# A helical minibinder for a FadR/GntR family regulator

The target is a FadR/GntR family transcriptional regulator from Alteromonadales, possibly a single domain of the full protein. Its site is largely helical, with aliphatic and aromatic side chains lying among polar and charged ones. The binder has 68 residues and three helices, with a loop between the second and third that also meets the target. Nothing here was tested at the bench: all structures and effects on binding come from computation.

Target sequence: MNRSYNAIQILELRLSVEVEMGGMAAERRTEEQMEEITKCMISMEEKGKNGEDSISEDFAFHKAIANASGNPYFVRLIEYIGSGVIPAREMITQYSNSFNNEKLLSVIQGEHRQIWRAIKNHDKSSAREAIKEHLGNSINRHIQIKEQHSAAS

Starting binder: MTSKELLKEFREKSSKTKSMKDGIKLFIKYAKEWRKLGDNTYETDPELVPKLEEFLEEMEKEDKENNQ

Predicted starting complex, target first:
Amino acid sequence: MNRSYNAIQILELRLSVEVEMGGMAAERRTEEQMEEITKCMISMEEKGKNGEDSISEDFAFHKAIANASGNPYFVRLIEYIGSGVIPAREMITQYSNSFNNEKLLSVIQGEHRQIWRAIKNHDKSSAREAIKEHLGNSINRHIQIKEQHSAAS
Amino acid sequence: MTSKELLKEFREKSSKTKSMKDGIKLFIKYAKEWRKLGDNTYETDPELVPKLEEFLEEMEKEDKENNQ
């Protein structure tokens, strides 16, 4: 049974492990693995562009990077915790109008493209930094949403 | 320490971990501290830490089998 975890908790876990995962992926990825990462990123972007939820596609992008790291425990961890995380943009969709949602989507897609570019270029330090920035931003966005809801009550 | 101070400390330490196992251990440590504070924004689902502890046990068991 998949369980919905608090998104901040899962993002914090991901931060603690994924900076190293992304660095390893940039260093070790094969061309075939890079093609899969690219395919997953494009699929995620297409879902967002169509206004569709992209939870499964975000998971697939993340898993493809884990696979490229060459450490099977990263893949097993990602599968073990599952797709219980609702990505920040889907959470924010509940609290934002369509215009704000489109701008946020563009920012998040840009963050994903920075990770993708670093891995494509075999740039270990840029991959680590891009992932750190993306997950840090995601945590901050979730915290801001929760604090705004608490203050409104 | 506040939940925000713990998160800042966690982020600083997590950028320095050099293994997945150490990353998970670091998270478990901070998840327990966040739970003690009771801050709903940062509070950890009570099932997540036991699940991760089980995952760590499986990793360590397999590491011992591989080192024989």
């Amino acid at each position: 049974m998949n369980r919905s975890y608090n998104a901040i908790q899962i993002l914090e876990l991901r931060l603690s492990v994924e900076v190293e995962m992304g660095g390893m992926a940039a260093e070790r990825r094969t061309e075939e693995q890079m093609e899969e990462i690219t395919k997953c990123m494009i699929s995620m972007e297409e879902k967002g562009k169509n206004g569709e939820d992209s939870i499964s596609e975000d998971f697939a992008f993340h898993k493809a990077i884990a696979n490229a790291s060459g450490n099977p425990y990263f893949v097993r961890l990602i599968e073990y915790i599952g797709s219980g995380v609702i990505p920040a943009r889907e959470m924010i969709t509940q609290y934002s109008n369509s215009f704000n949602n489109e701008k946020l989507l563009s920012v998040i897609q840009g963050e994903h493209r920075q990770i993708w570019r670093a891995i494509k270029n075999h740039d270990k330090s840029s991959a680590r930094e891009a992932i750190k920035e993306h997950l840090g931003n995601s945590i901050n966005r979730h915290i801001q949403i929760k604090e705004q809801h608490s203050a409104a009550s | 320490m506040t939940s925000k101070e713990l998160l800042k400390e966690f982020r600083e330490k997590s950028s320095k971990t050099k293994s997945m196992k150490d990353g998970i251990k670091l998270f478990i440590k901070y998840a327990k501290e966040w739970r003690k504070l009771g801050d709903n924004t940062y509070e950890t689902d009570p099932e997540l830490v036991p699940k991760l502890e089980e995952f760590l046990e499986e990793m360590e068991k397999e590491d011992k089998e591989n080192n024989q």

Each mutant is compared with the parent sequence, meaning the best design up to that point.

## The beginning of helix 2

The first mutant has tyrosine in place of the binder's Thr17 and glutamate in place of Met20. Thr17 only grazes the target's Ser16 and Glu20, whereas Met20 nestles against Val17, Tyr73, Phe74 and Leu77. The pair is predicted to be damaging, and no reliable complex emerges. Burying a carboxylate in that hydrophobic patch is probably costly, though the tyrosine may also contribute.

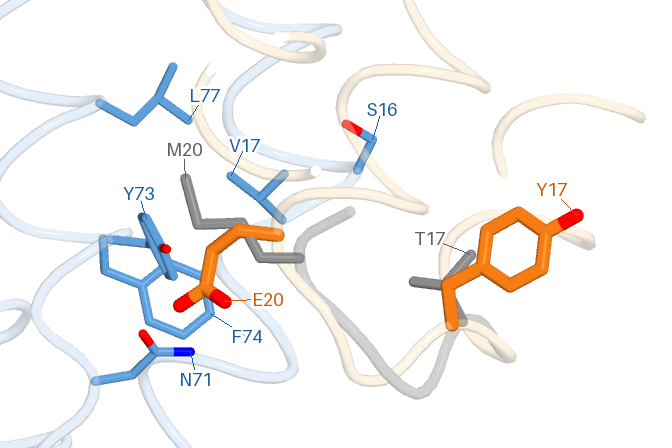
Glu20 and Tyr17, laid onto the earlier pose near the target's Ser16, Val17, Tyr73, Phe74 and Leu77, with old side chains gray, new ones orange and target residues blue. Throughout, dashed lines are the polar contacts of just the one model drawn; the discussion ignores those that don't recur across predictions.

Next comes lysine in place of the binder's Gly23, whose backbone hydrogen-bonds to the target's Ser16. This mutant comes out far ahead in the prediction and becomes the parent sequence. Lys23 hydrogen-bonds to both the side chain and backbone of Ser16 and packs against Ser16 and Val17. The pose shifts, bringing the binder's Leu7 onto the target's Ile8 and Gln9. Lysine seems to suit the spot because its hydrocarbon stem fills space that glycine leaves empty, while its amine can donate hydrogen bonds.

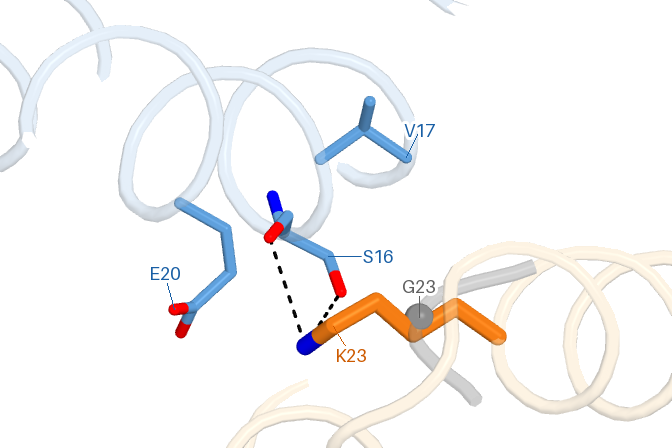
Lysine in place of Gly23, with the target's Ser16, Val17 and Glu20.

## Helix 1 and the hydrophobic patch

The binder's Arg11 forms a salt bridge with the target's Glu12 and rests on Leu15, while Met59 touches the target's Tyr73. With lysine in place of Arg11 and isoleucine in place of Met59, the design is expected to be a weaker binder. The salt bridge and the Tyr73 contact survive, but the Leu15 contact does not. Either substitution could be responsible.

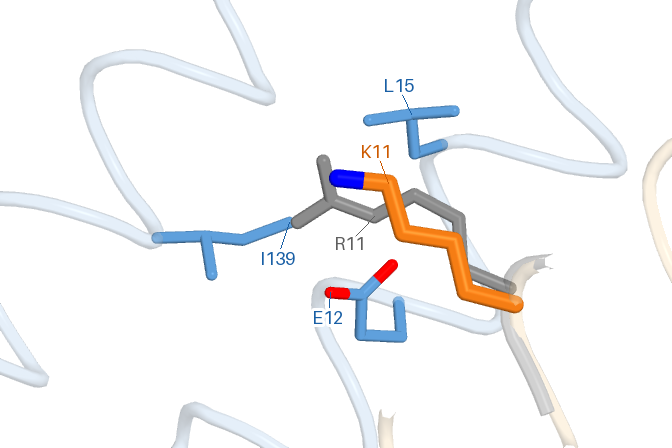
Lysine in place of Arg11, with the target's Glu12, Leu15 and Ile139.

Another mutant puts valine in place of both Met20 and Thr44, leucine in place of Lys51 and tyrosine in place of Glu54. Met20 occupies the hydrophobic patch, Thr44 touches the target's Gln9, Lys51 hydrogen-bonds to its Ser83, and Glu54 brushes its Tyr80. The set is predicted to be strongly deleterious, and the binder cannot be placed with confidence. Valine may be too short for the patch, but the other substitutions obscure the cause.

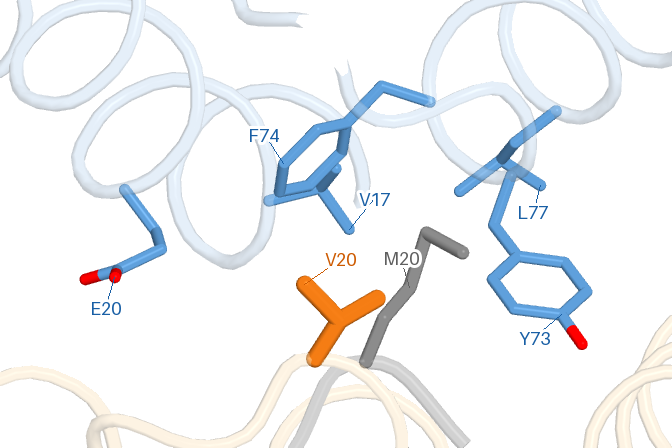
Valine in place of Met20, with the target's Val17, Tyr73, Phe74 and Leu77.

Lysine in place of Arg11 is then tried alone, at the position that meets the target's Glu12 and Leu15. It scores below the parent sequence. Lys11 touches Glu12 without a salt bridge, and the binder's Lys4 loses its own bridge to the target's Glu147. Both Lys11 mutants give up Leu15, which suggests that arginine's reach and broad guanidinium group matter beyond its charge.

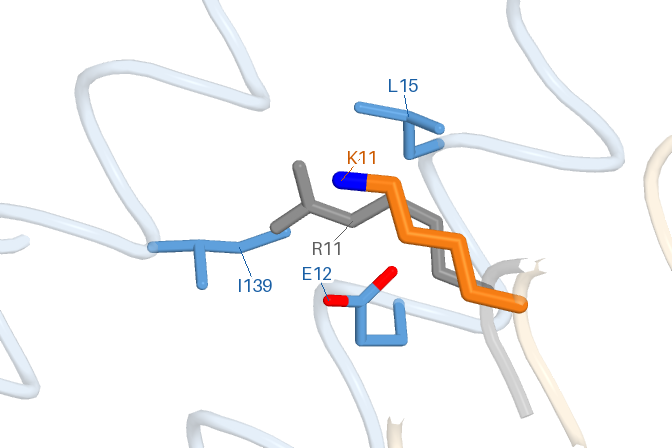
The lone substitution of lysine for Arg11, with the target's Glu12, Leu15 and Ile139.

## Aromatic contacts and the Ser16 region

Aspartate in place of the binder's Ser14 is paired with leucine in place of Phe55. Ser14 hydrogen-bonds to the target's Ser16, and Phe55 lies across Tyr73, Arg76, Leu77 and Tyr80. The mutant falls far behind in the prediction. Asp14 keeps the hydrogen bond, Leu55 reaches only Leu77 and Tyr80, and helix 1 loses contact with the target's Ile8, Gln9 and Leu13. A charge at position 14 may unsettle that helix, though the two effects cannot be separated.

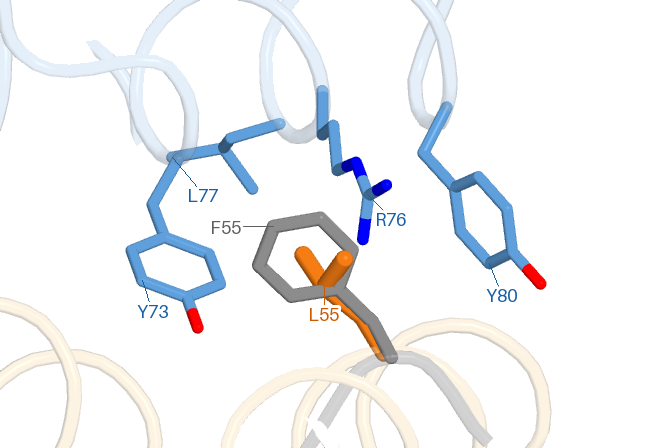
Leucine in place of Phe55, with the target's Tyr73, Arg76, Leu77 and Tyr80.

The binder's Phe27 packs against the target's Gln9 and Leu13, while Tyr42 touches Ile8 and makes a backbone hydrogen bond with Gln9. Histidine in place of Phe27, together with tryptophan in place of Tyr42, is predicted to be very damaging. His27 retains Leu13 and Trp42 retains Ile8, but both let go of Gln9. A smaller, more polar ring in the center and a bulkier one in the loop could each spoil the fit.

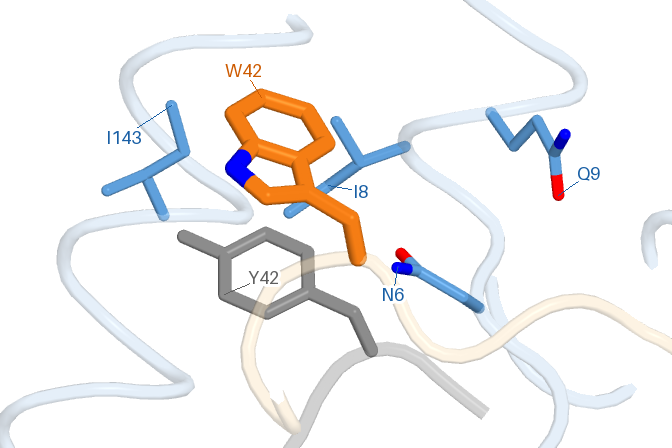
Tryptophan in place of Tyr42, with the target's Asn6, Ile8, Gln9 and Ile143.

A broader mutant carries glutamate in place of Lys23, valine in place of Leu52, aspartate in place of Glu58 and methionine in place of Glu62. On the target, Lys23 holds Ser16 and Val17, Leu52 touches Leu13, both glutamates form salt bridges with Arg76, and Glu62 also hydrogen-bonds to Tyr73. A much weaker binder is expected, and no dependable pose is found. Reversing the charge at 23 and shortening or removing the acids facing Arg76 plausibly disrupts both ends of the patch.

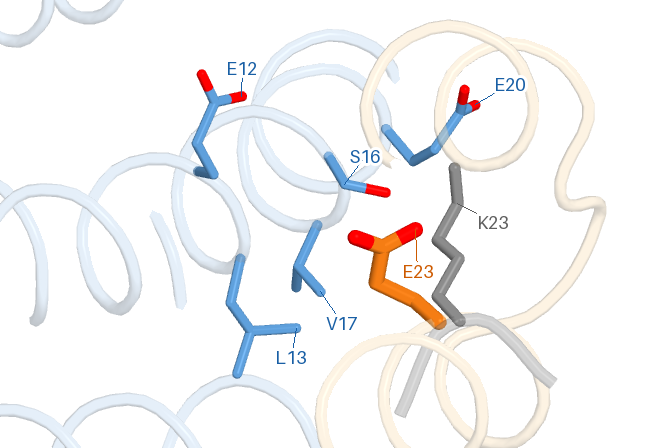
Glutamate in place of Lys23, laid onto the earlier pose beside the target's Ser16, Val17 and Glu20.

Methionine in place of Thr44, which touches the target's Gln9, accompanies tryptophan in place of Phe55, which spans the target surface from Tyr73 to Tyr80. The combination is predicted to be deleterious. Met44 stays on Gln9, but Trp55 misses Tyr73, and the binder's Met20 and Ile24 lose the target's Val17 and Leu77, respectively. The large indole may prop the neighboring helix away from the surface.

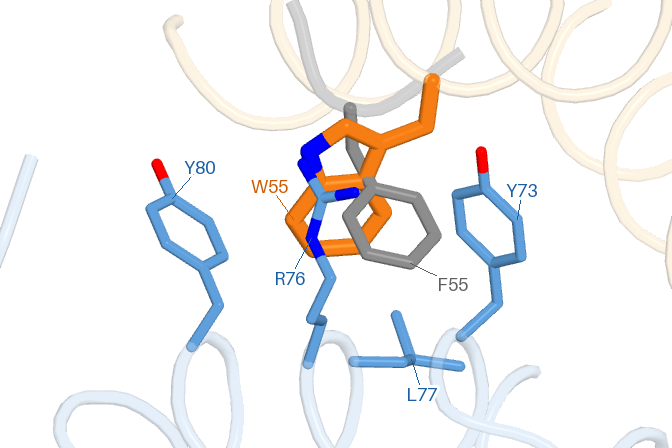
Tryptophan in place of Phe55, with the target's Tyr73, Arg76, Leu77 and Tyr80.

## The loop and the helix 2 anchors

The binder's Leu7 lies against the target's Ile8 and Gln9, and Pro46 against its Tyr5. Glutamate in place of Leu7 with threonine in place of Pro46 scores below the parent sequence. Glu7 keeps the same neighbors, but Thr46 has no lasting contact, and the loop residues Tyr42 and Glu43 lose hydrogen bonds to the target. Proline's rigidity may help shape the loop, and glutamate is probably a poor partner for Ile8.

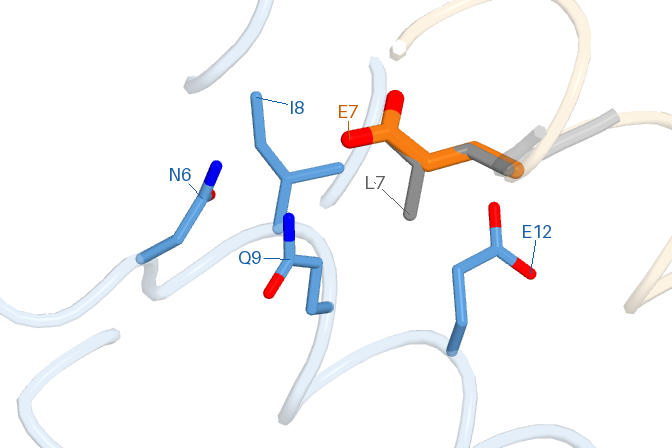
Glutamate in place of Leu7, with the target's Asn6, Ile8, Gln9 and Glu12.

Leucine in place of Met20, in the hydrophobic patch, is combined with alanine in place of Lys51, which hydrogen-bonds to the target's Ser83. This design comes out behind in the prediction. Leu20 keeps the target's Val17, Tyr73 and Phe74 but not Leu77, while Ala51 trades Ser83 for packing and a backbone hydrogen bond with Tyr80. Removing most of the lysine side chain may be the cost, but this pair alone cannot show it.

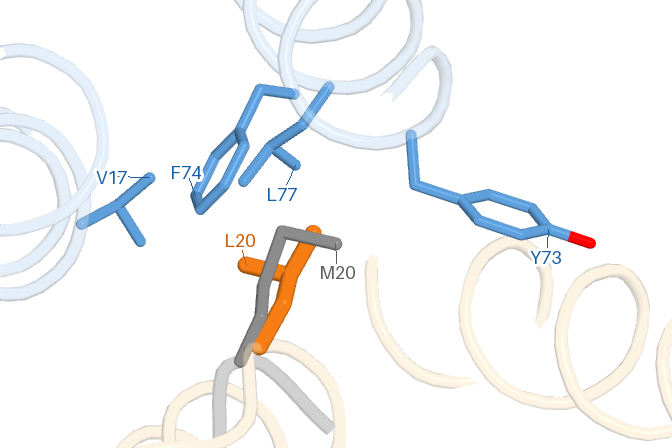
Leucine in place of Met20, with the target's Val17, Tyr73, Phe74 and Leu77.

The binder's Phe10 covers the target's Glu12 and Leu13, close to where Lys23 grips Ser16 and Val17. Leucine in place of Phe10 and glutamine in place of Lys23 are together predicted to be highly damaging. Leu10 makes no stable contact, and Gln23 touches Ser16 without hydrogen bonds or any reach to Val17. Both side chains appear too short to do the work of those they replace.

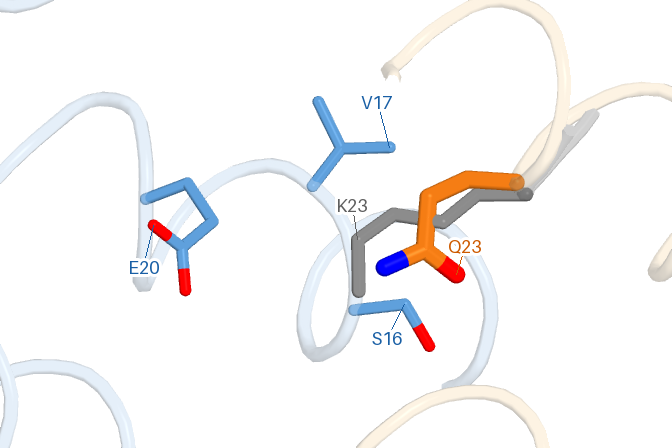
Glutamine in place of Lys23, with the target's Ser16, Val17 and Glu20.

The next mutant has methionine in place of Ser14, glutamine in place of Met20, leucine in place of Lys23 and valine in place of Asp63. Ser14 and Lys23 hydrogen-bond to the target's Ser16, Met20 fills the patch, and Asp63 skims the target's Tyr73. The mutant scores far below the parent sequence, with no trustworthy binding mode. It puts a polar group on a hydrophobic surface and hydrophobic groups where hydrogen bonds were, and either mismatch could be at fault.

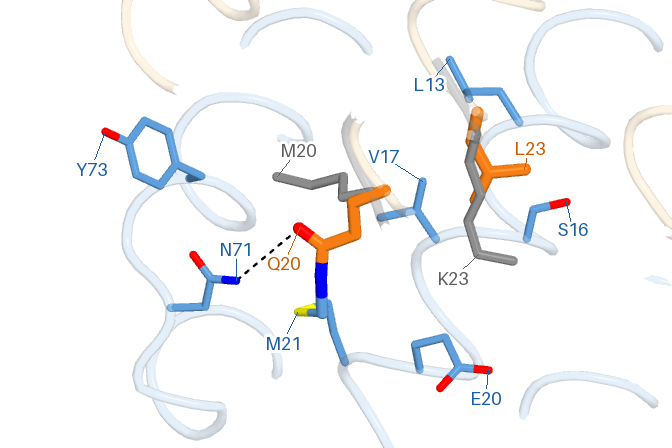
Glutamine in place of Met20 and leucine in place of Lys23, with the target's Leu13, Ser16, Val17 and Tyr73.

Leucine in place of Met20 returns in the patch, now with isoleucine in place of Thr44, the loop residue against the target's Gln9. The pair is predicted to be advantageous, and both substitutions enter the parent sequence. Leu20 again touches the target's Val17, Tyr73 and Phe74, and Ile44 stays on Gln9. The contacts change too little to explain the gain, although isoleucine offers more nonpolar surface. Evidently the outcome with Leu20 depends on what accompanies it.

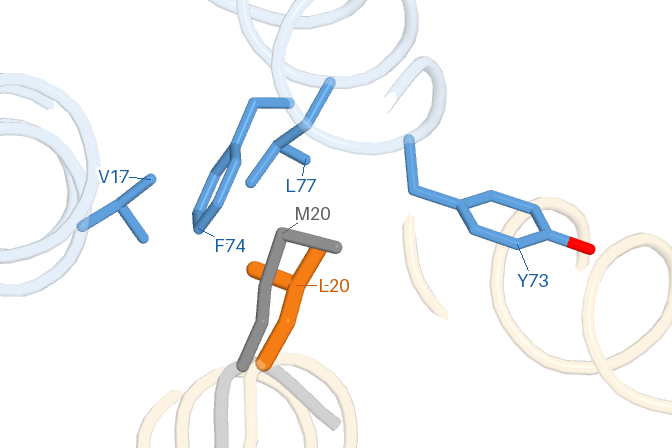
Leucine in place of Met20 in the mutant carrying Ile44, with the target's Val17, Tyr73, Phe74 and Leu77.

## Positions around the rim of the site

Isoleucine in place of Arg11, leucine in place of Lys23, phenylalanine in place of Ile24 and glutamate in place of Tyr42 are introduced together. On the target, Arg11 meets Glu12 and Leu15, Lys23 meets Ser16 and Val17, Ile24 meets Leu77, and Tyr42 meets Ile8 and Gln9. The prediction puts this mutant far behind and yields no credible complex. Losing the side chains that bond to Glu12 and Ser16 is a likely reason, and Phe24 may add crowding.

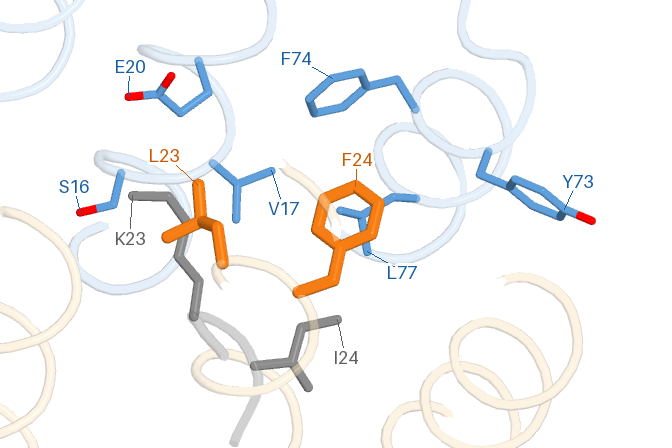
Leucine in place of Lys23 and phenylalanine in place of Ile24, with the target's Ser16, Val17, Phe74 and Leu77.

Another mutant has glutamate in place of both Lys4 and Thr41, and leucine in place of both Ser14 and Phe55. On the target, Lys4 pairs with Glu147, Ser14 hydrogen-bonds to Ser16, Thr41 contacts Lys146 and Ser150, and Phe55 covers Arg76, Leu77 and Tyr80. The set is predicted to be beneficial, and all of it is carried forward.

Glu4 has no persistent contact, Leu14 packs against Ser16, Glu41 moves to the target's Tyr5, and Leu55 adds Tyr73. The binder's Leu48 gains the target's Tyr80 and Ile81, and Tyr42 gains a hydrogen bond to Lys146, while Lys23 loses its bond to the Ser16 backbone. Helix 3 seems to sit more snugly, but no single substitution can be credited. Leu55 fared poorly in the prediction alongside Asp14, so context appears to matter here too.

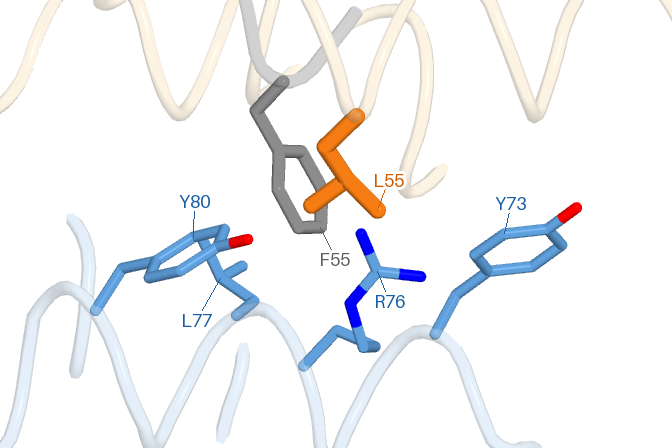
Leucine in place of Phe55 in the mutant carrying Leu14, with the target's Tyr73, Arg76, Leu77 and Tyr80.

The binder's Tyr42 now hydrogen-bonds to the target's Lys146 and makes a backbone hydrogen bond with Gln9. Arginine in place of Tyr42 is expected to give a weaker binder. Arg42 makes neither bond, resting instead on the target's Tyr5 with its positive charge near Lys146. Lost hydrogen bonds and repulsion probably both count against it.

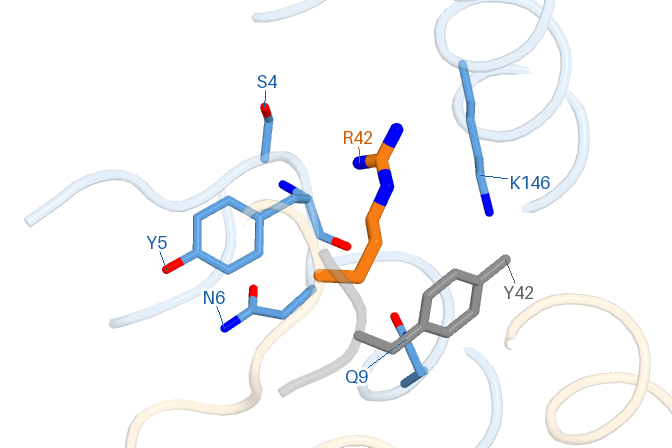
Arginine in place of Tyr42, with the target's Tyr5, Gln9 and Lys146.

Tryptophan in place of Glu41, which touches the target's Tyr5, is tried with methionine in place of Leu48, which touches its Tyr80 and Ile81. The mutant scores below the parent sequence. Trp41 spreads over the target's Asn6, Met91, Lys146 and His149, and Met48 exchanges Tyr80 for the target's Ile10. The binder's Glu4 gains a salt bridge to Lys146, but Tyr42 loses its hydrogen bond there. The added contacts apparently fail to repay those they displace.

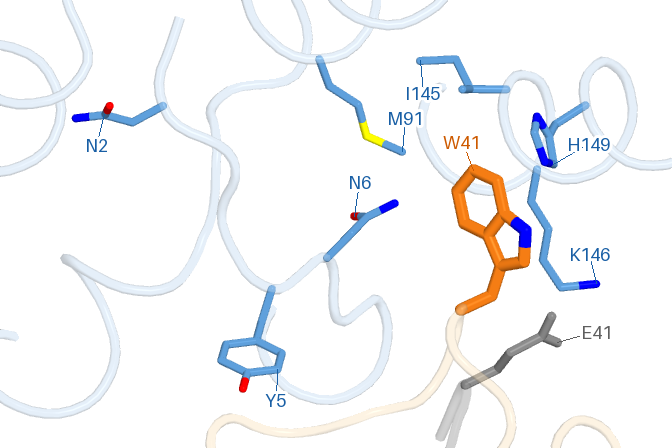
Tryptophan in place of Glu41, with the target's Asn6, Met91, Lys146 and His149.

## The interface as a whole

The best design carries Glu4, Leu14, Leu20, Lys23, Glu41, Ile44 and Leu55. It is expected to be a much stronger binder than the starting design, and its interface is modelled with confidence.

Final binder: MTSEELLKEFREKLSKTKSLKDKIKLFIKYAKEWRKLGDNEYEIDPELVPKLEELLEEMEKEDKENNQ

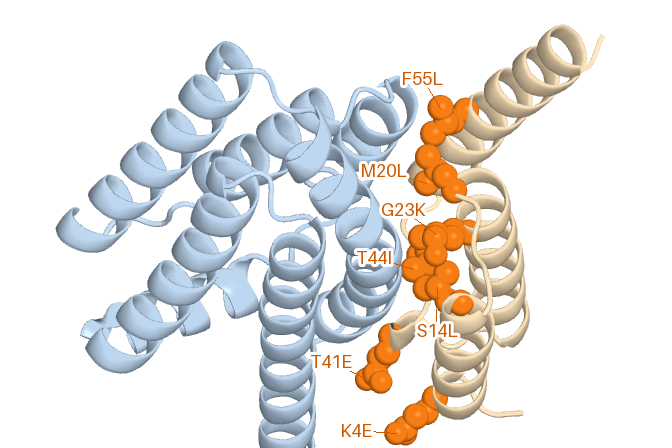
The final complex, with the target pale blue, the binder pale orange and side chains that differ from the start as orange spheres.

The predictions favor a hydrophobic center bordered by specific polar contacts. Binder position 20 suits leucine or methionine against the target's Val17, Tyr73 and Phe74. Ile24, Leu48 and Leu55 cover the stretch from the target's Leu77 to Ile81, while the binder's Phe10 and Phe27 lie over the target's Glu12 and Leu13, respectively. In the loop, isoleucine fits at 44.

The clearest single preference is for lysine at binder position 23, facing the target's Ser16. Arginine is favored over lysine at 11, opposite the target's Glu12, and tyrosine over arginine at 42, near its Lys146. The binder's Glu58 pairs with the target's Arg76, and Glu62 hydrogen-bonds to Tyr73.

The predictions argue against positive charge at 42 and, on the less direct evidence of combined substitutions, against polar or short side chains at 20, replacement of Lys23, smaller residues at 10 and 27, and tryptophan at 41, 42 or 55.